Swapping residues on a nanobody against a DUF721 protein

Our target is the DUF721 domain-containing protein from Candidatus Uhrbacteria: MMHSLKDLLPDALRRGRIGREVATIKLIETFNNLAEERLPANRKQDVRAISYKDQILNVACKNNLAAHWVVSQELNLISALSRSVPEAHVLKIKPKNQVSNYDF

Our starting nanobody, numbered sequentially along its chain, is: QVQLVESGGGLVQAGGSLRLSCGASGTISSFDVLGWYRQASGKQRELVASIASGYGNVYADSVKGRFTISRDNAKNTVYLQMNSLKPEDTAVYYCKAAIFRGGSSIDYWGQGTQVTVSS

Predicted structure:
Amino acid sequence: MMHSLKDLLPDALRRGRIGREVATIKLIETFNNLAEERLPANRKQDVRAISYKDQILNVACKNNLAAHWVVSQELNLISALSRSVPEAHVLKIKPKNQVSNYDF
Amino acid sequence: QVQLVESGGGLVQAGGSLRLSCGASGTISSFDVLGWYRQASGKQRELVASIASGYGNVYADSVKGRFTISRDNAKNTVYLQMNSLKPEDTAVYYCKAAIFRGGSSIDYWGQGTQVTVSS
């Protein structure tokens, strides 16, 4: 009883997609926790990961100072993410529209 | 018309200390960001340490625990205290100040000061 490739493809594709989705959720949660640990108490909501695609983690930033903080911490954050979410391979952390896209 | 002038660089043995200073012609409290960057020969310029208003001090992981950024508003000066120096800290160190306006920044850079750490 070997499974035919035809019978396994939809399940394999589904498992692969679910695996990527779970890794993305874990990566976003891990980034937000790391940022909260490192940001001052009154700034913890200024930075929030919003999406991960093509090895780029997109991070919403409340203002230019928050965007600067993200850029200045990028190497530190990538290193920490690699340890906590080794299945994700973040190459870059990109502040999203540095001034205006962080809406409530 | 802001001028930043670094001083305090030089040759030092591994394990030694240096203090870099950056004097500003303008009031340093009026900048959104003050920082130190470095560029080793053949490498891209990298952040060493920064002070951003309301966000505290940020350090590159490679210098945490060894380097300390500070400012003295009375002397209008930004410092980088560099302890436990290693040969890989050899670089030209640049002072930076930035003002954010809308979606852009106005950046000011010093001329750089050479730090050489001998093994």

Every structure and outcome here comes from computer predictions assessed at the interface, and none is measured.

We begin with the binder mutant V33I/G54W/Y59K/F100P, which ranks far worse than the start. In the starting nanobody, V33 in CDR1 rests against the target's H68, and F100 in CDR3 lies on its N64 and L65. In CDR2, G54 and Y59 make backbone hydrogen bonds to the target's R43 and N76. The mutant has no reliable predicted placement, so we cannot read its new contacts. Tryptophan may crowd the space around glycine, and proline may distort CDR3.

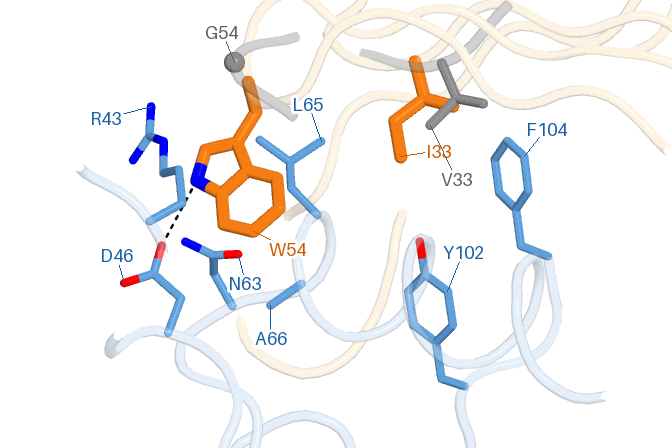
The binder's G54W and V33I appear near the target's R43, D46 and L65, with old side chains gray, new ones orange and target residues blue. Throughout, dashed lines are the polar contacts of just the one model drawn; only those that persist from model to model count as bonds in the text.

V33N/S50Q/S53F/Y55W is expected to be a far weaker binder than the start. The binder's S50 and S53 only graze the target, but Y55 in CDR2 nestles among the target's L39, R43, D46, L65, A66 and W69, and hydrogen bonds to D46. Tryptophan is larger and puts its hydrogen-bond donor elsewhere, so it may fit poorly. With the mutant's position uncertain, that remains an inference.

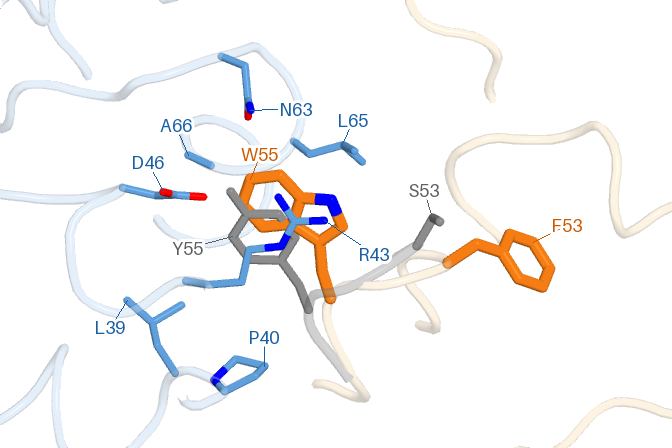
Y55W and S53F are overlaid on the earlier pose, near the target's L39, R43, D46 and L65.

Next, S50Y/S53G/Y55E/S104L ranks far worse, and no convincing complex emerges. The binder's S104 in CDR3 only brushes the target's N64, so it has little contact to lose. A likelier problem is glutamate at 55, which removes the aromatic ring and could bring a negative charge close to the target's D46.

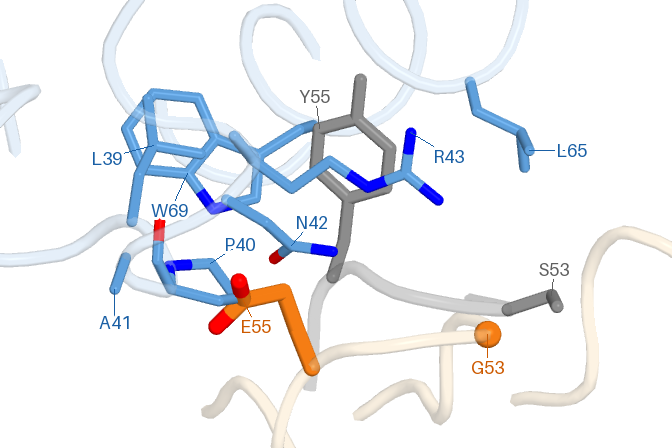
Y55E and S53G are overlaid on the earlier pose, near the target's L39, R43 and W69.

With G54W/Y55Q/G102V, we again expect a far weaker binder. The binder's G102 makes a backbone hydrogen bond to the target's N64, so all three swaps alter residues that hydrogen bond across the interface. Glutamine can donate such a bond but lacks tyrosine's broad, flat face. The prediction is too uncertain to show which contacts survive.

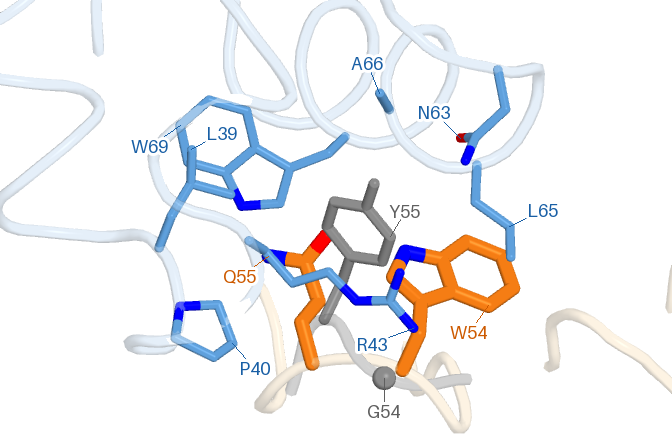
Y55Q and G54W are overlaid on the earlier pose, near the target's R43, L65 and W69.

The mutant S50Y/G54L/Y55D/Y59T also ranks far worse, without a dependable pose. Aspartate at 55 is short and negatively charged, probably a poor match for the target's hydrophobic side chains and D46. Meanwhile, tyrosine at 50 adds bulk where the binder's small serine already skims the target's H68 and S72.

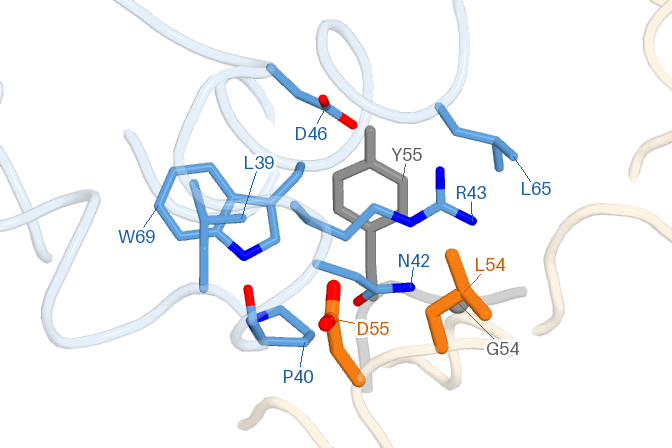
Y55D and G54L are overlaid on the earlier pose, near the target's L39, R43 and D46.

A52P/G54F/G56D is expected to be a weaker binder, and its placement is unresolved. The binder's A52 lightly touches the target's L65 and H68, and G56 brushes its P40. Glycines allow backbone angles that other residues find difficult, while proline restricts them, so these swaps may reshape CDR2 around the unchanged Y55.

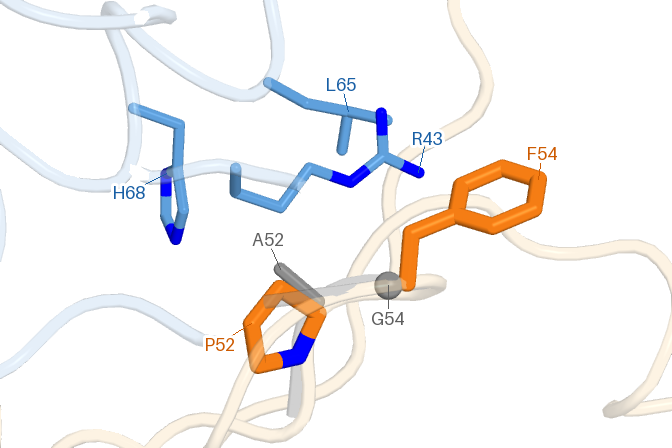
G54F and A52P are overlaid on the earlier pose, near the target's R43, L65 and H68.

Now take G54Y/Y55F/G102R, which ranks far worse. Phenylalanine keeps the ring at binder position 55 but lacks the hydroxyl that presumably bonds to the target's D46. Two glycines also become large residues, though, and with no trustworthy complex we cannot assign the loss to that hydroxyl.

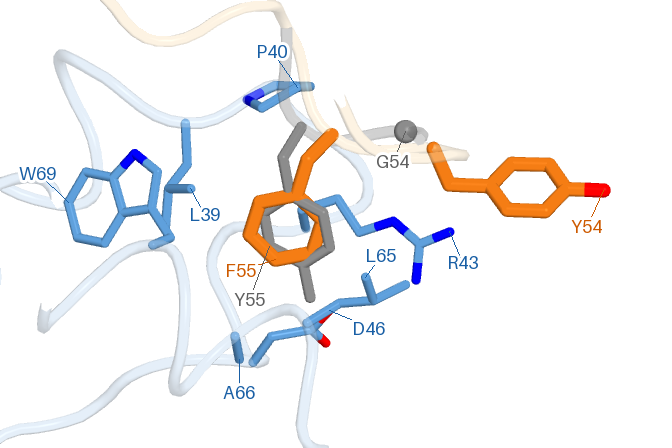
Y55F and G54Y are shown near the target's R43, D46, L65 and W69.

For V33S/G54F/V58Y/F100W, the expectation is a far weaker binder. The binder's V58 in CDR2 sits against S72 and Q73 on a target helix. Larger rings at 54, 58 and 100 may overfill the interface, obscuring whatever the smaller serine does at 33. The model cannot place this mutant with confidence.

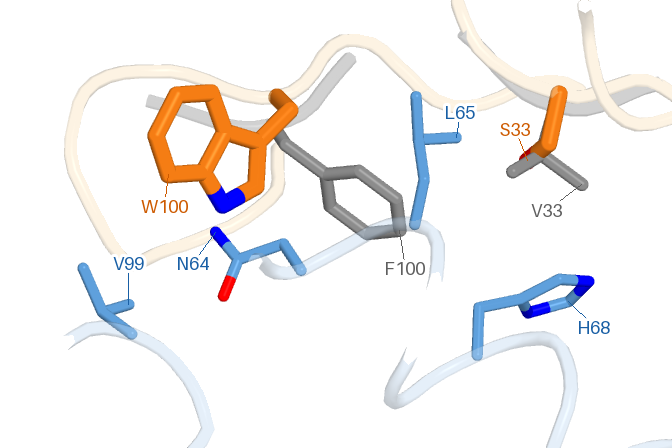
F100W and V33S are overlaid on the earlier pose, near the target's N64, L65 and H68.

A52Y/S53M/Y55V ranks far worse too, with no clear binding position. Valine is hydrophobic, but it has neither the reach of the binder's Y55 nor a group to bond with the target's D46. Tyrosine at 52 may also be too large for the space beside the target's L65 and H68.

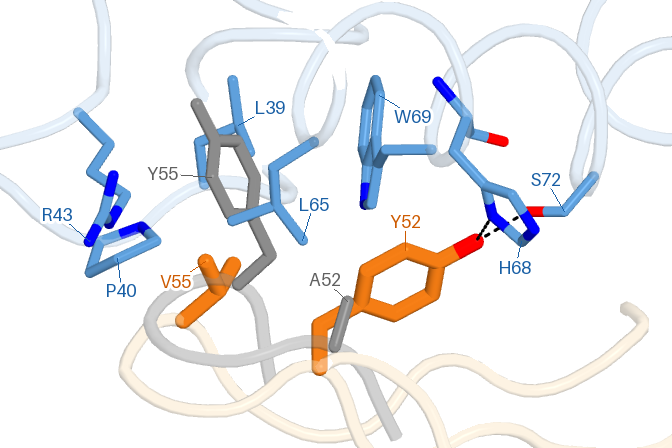
Y55V and A52Y are shown near the target's L39, L65, H68 and W69.

D32N/S50T/Y55F/Y59F gives us what is expected to be a weaker binder, again without a settled pose. These are all conservative swaps, including the one at the binder's D32 in CDR1, which grazes the target's L65. That strengthens the suspicion that the hydroxyl of Y55 matters, although the other swaps could contribute.

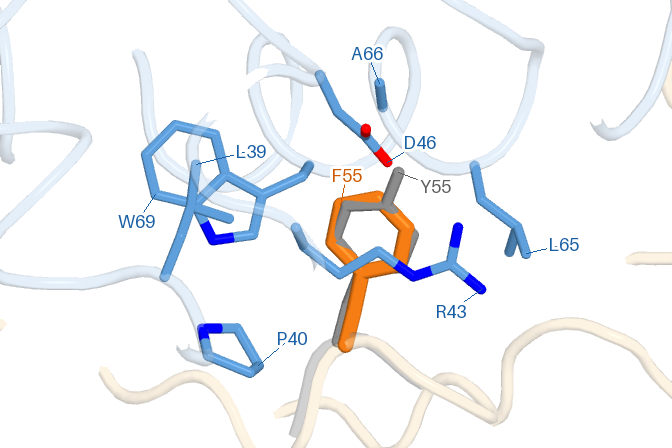
Y55F is shown among the target's L39, R43, D46 and W69.

S53G/G54A/G102R ranks about the same as the start. The binder's A54 lightly touches the target's P40, R43 and L65, but the backbone hydrogen bond to R43 is gone. G53 still brushes the target's L65, while R102 has no steady contact in place of the bond to N64. The contacts don't explain why these losses cost so little, but they suggest that neither bond is essential. The start remains the best design so far.

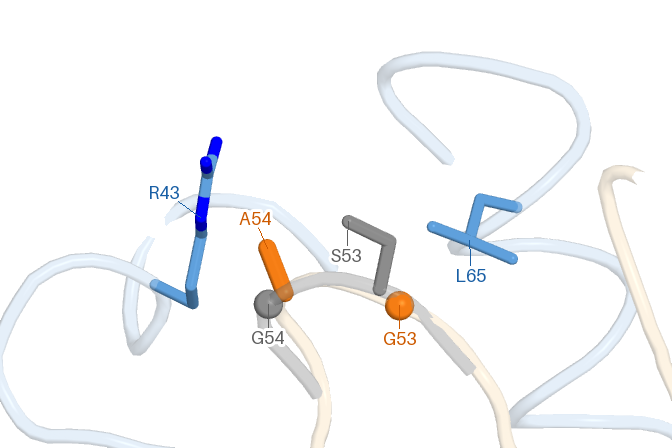
G54A and S53G are shown near the target's R43 and L65.

The mutant S50R/V58A/Y59T ranks far worse, and its place on the target is uncertain. Arginine puts a long, charged chain into what may be a tight space by the target's H68, and alanine offers less surface to its S72 and Q73. Threonine could in principle keep the backbone bond at binder position 59, but losing the ring may change how that strand sits.

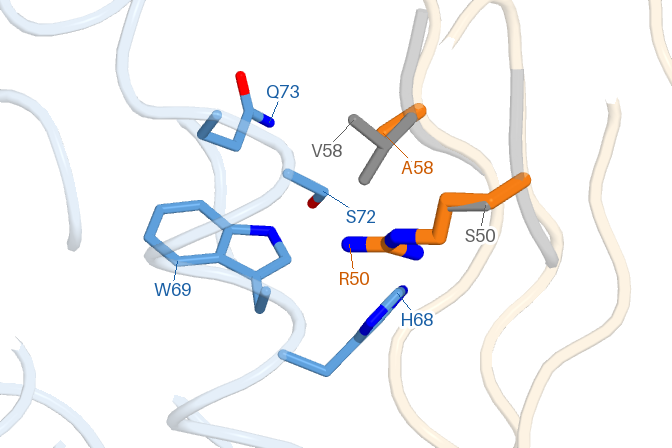
S50R and V58A are overlaid on the earlier pose, near the target's H68, W69, S72 and Q73.

A52I/F100Y/G102S is expected to be a far stronger binder than the start. Where the binder's alanine hardly reached the target, I52 presses against H68 and W69. Y100 keeps phenylalanine's contacts with the target's N64 and L65, and adds both contact with H68 and a hydrogen bond to it. The binder's D32 now settles against L65 as well, while S102 only brushes N64, without glycine's backbone bond. Filling a gap and giving the histidine a polar partner plausibly explain the gain, though we cannot divide the credit. This becomes the best design so far, and we carry all three swaps forward.

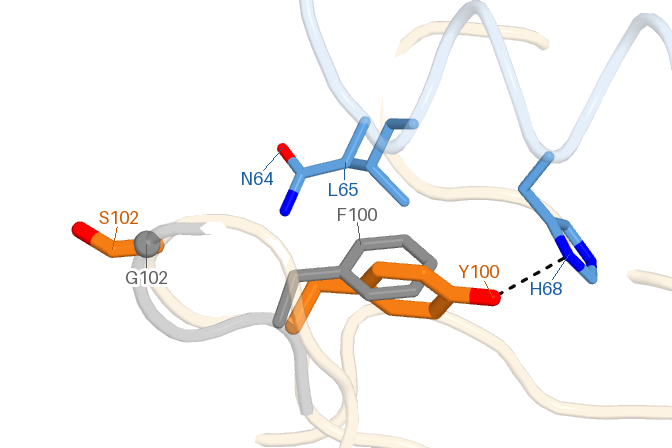
F100Y and G102S are shown near the target's N64, L65 and H68.

On that background, V33S/I99V/S104G/D107A ranks better. The binder's S33 keeps valine's contact with the target's H68 and adds a hydrogen bond, while I52 now also rests on L65. In CDR3, positions 99 and 107 have no steady target contact before or after, and 104 loses its light touch on N64. Serine's small hydroxyl-bearing side chain is the most visible explanation, but the CDR3 swaps may help indirectly, and V33S appeared earlier in a mutant that ranked far worse. We keep all four swaps in the best design so far.

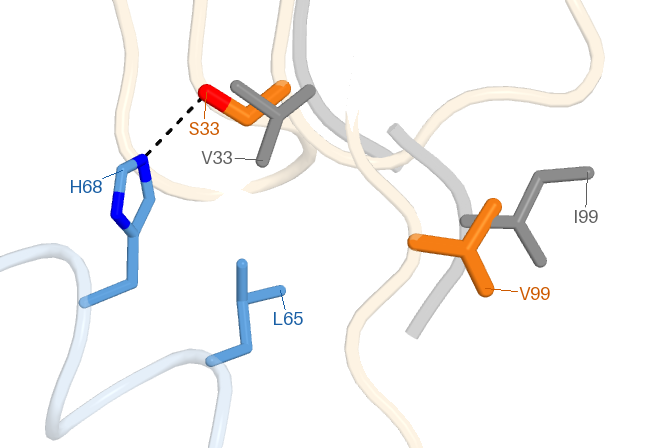
V33S and I99V are shown with the target's L65 and H68.

Against that design, S33L/S53I/S102I/S105T ranks far worse. The binder's L33 still lies against the target's H68 but cannot hydrogen bond to it. I53 only grazes the target's L65, and positions 102 and 105 lose their faint contacts with N64. A backbone hydrogen bond from the binder's R101 to N64 disappears too. Greasier side chains thus bring no new packing, and the lost bonds may account for the drop.

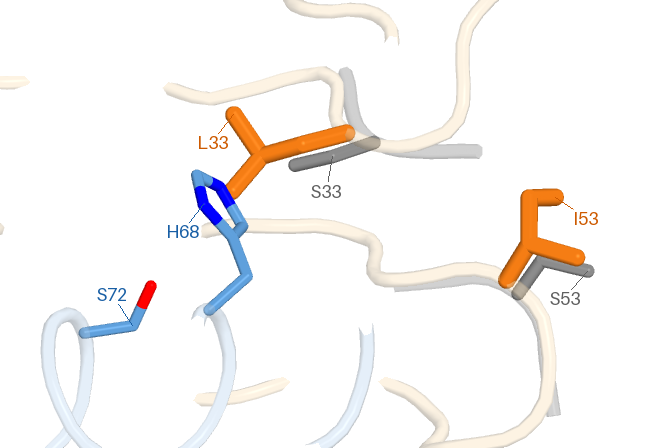
S33L and S53I are shown with the target's H68 and S72.

S53E/G54F/Y55G/K96R is expected to be a far weaker binder than the best design so far. Glycine removes the whole side chain at binder position 55, and a ring next door at 54 apparently cannot stand in for it. The binder's K96 in CDR3 only skims the target's H68, and without a credible pose we cannot tell what arginine does there.

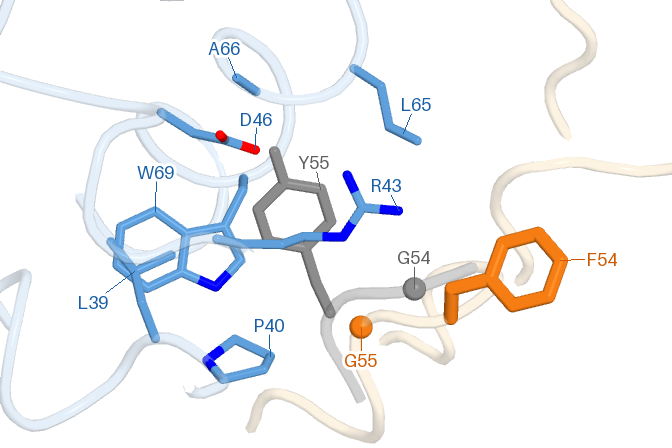
Y55G and G54F are overlaid on the earlier pose, near the target's L39, R43, D46 and W69.

Y55S/Y59H/Y100S/R101Q ranks far worse than the best design so far, and the model finds no firm placement. Serine keeps a hydroxyl at binder positions 55 and 100, but probably cannot reach the target's D46 and H68, and it lacks a ring to cover the surface between. The swaps at 59 and 101 also alter residues that make backbone bonds to the target's N76 and N64.

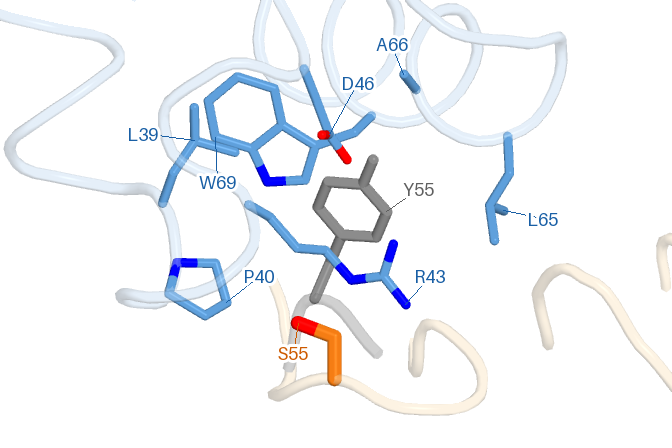
Y55S is overlaid on the earlier pose, among the target's L39, R43, D46 and W69.

The best design overall therefore carries V33S/A52I/I99V/F100Y/G102S/S104G/D107A. It ranks far better than the start, and its interface is predicted with confidence.

Its sequence is: QVQLVESGGGLVQAGGSLRLSCGASGTISSFDSLGWYRQASGKQRELVASIISGYGNVYADSVKGRFTISRDNAKNTVYLQMNSLKPEDTAVYYCKAAVYRSGGSIAYWGQGTQVTVSS

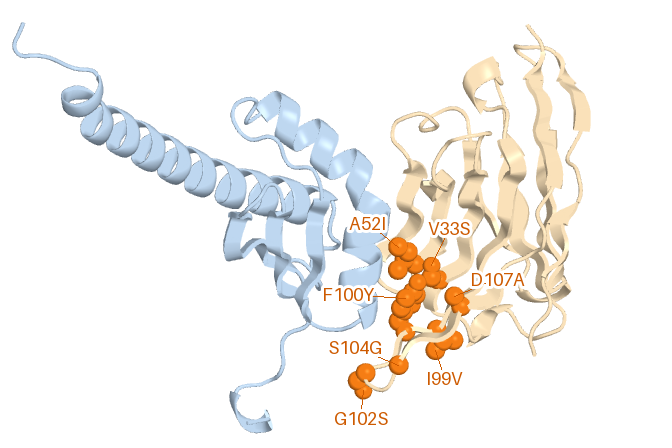
The whole final complex shows the target in pale blue and the binder in pale orange, with side chains that differ from the start as orange spheres.

So what does this target want? The predictions favor tyrosine at binder position 55, with its ring among the target's L39, R43, L65, A66 and W69 and a hydrogen bond to D46. Every mutant replacing it ranks worse, although each carries other swaps. Around the target's H68, they favor a small polar serine at 33, a tyrosine at 100 that both packs and hydrogen bonds, and a medium-sized hydrophobic isoleucine at 52 that also reaches L65 and W69.

Supporting these, the binder's D32 rests on the target's L65, its framework L47 on S72, and V58 on S72 and Q73. Backbone hydrogen bonds link the binder's G54 to R43, Y59 and D61 to N76, and R101 to N64. The predictions favor keeping serine at 50 and glycine or alanine at 54. With the caution that swaps always come in groups, they argue against bulk at those two positions, proline in the contacting loops, and giving up the hydroxyls at 33, 55 and 100.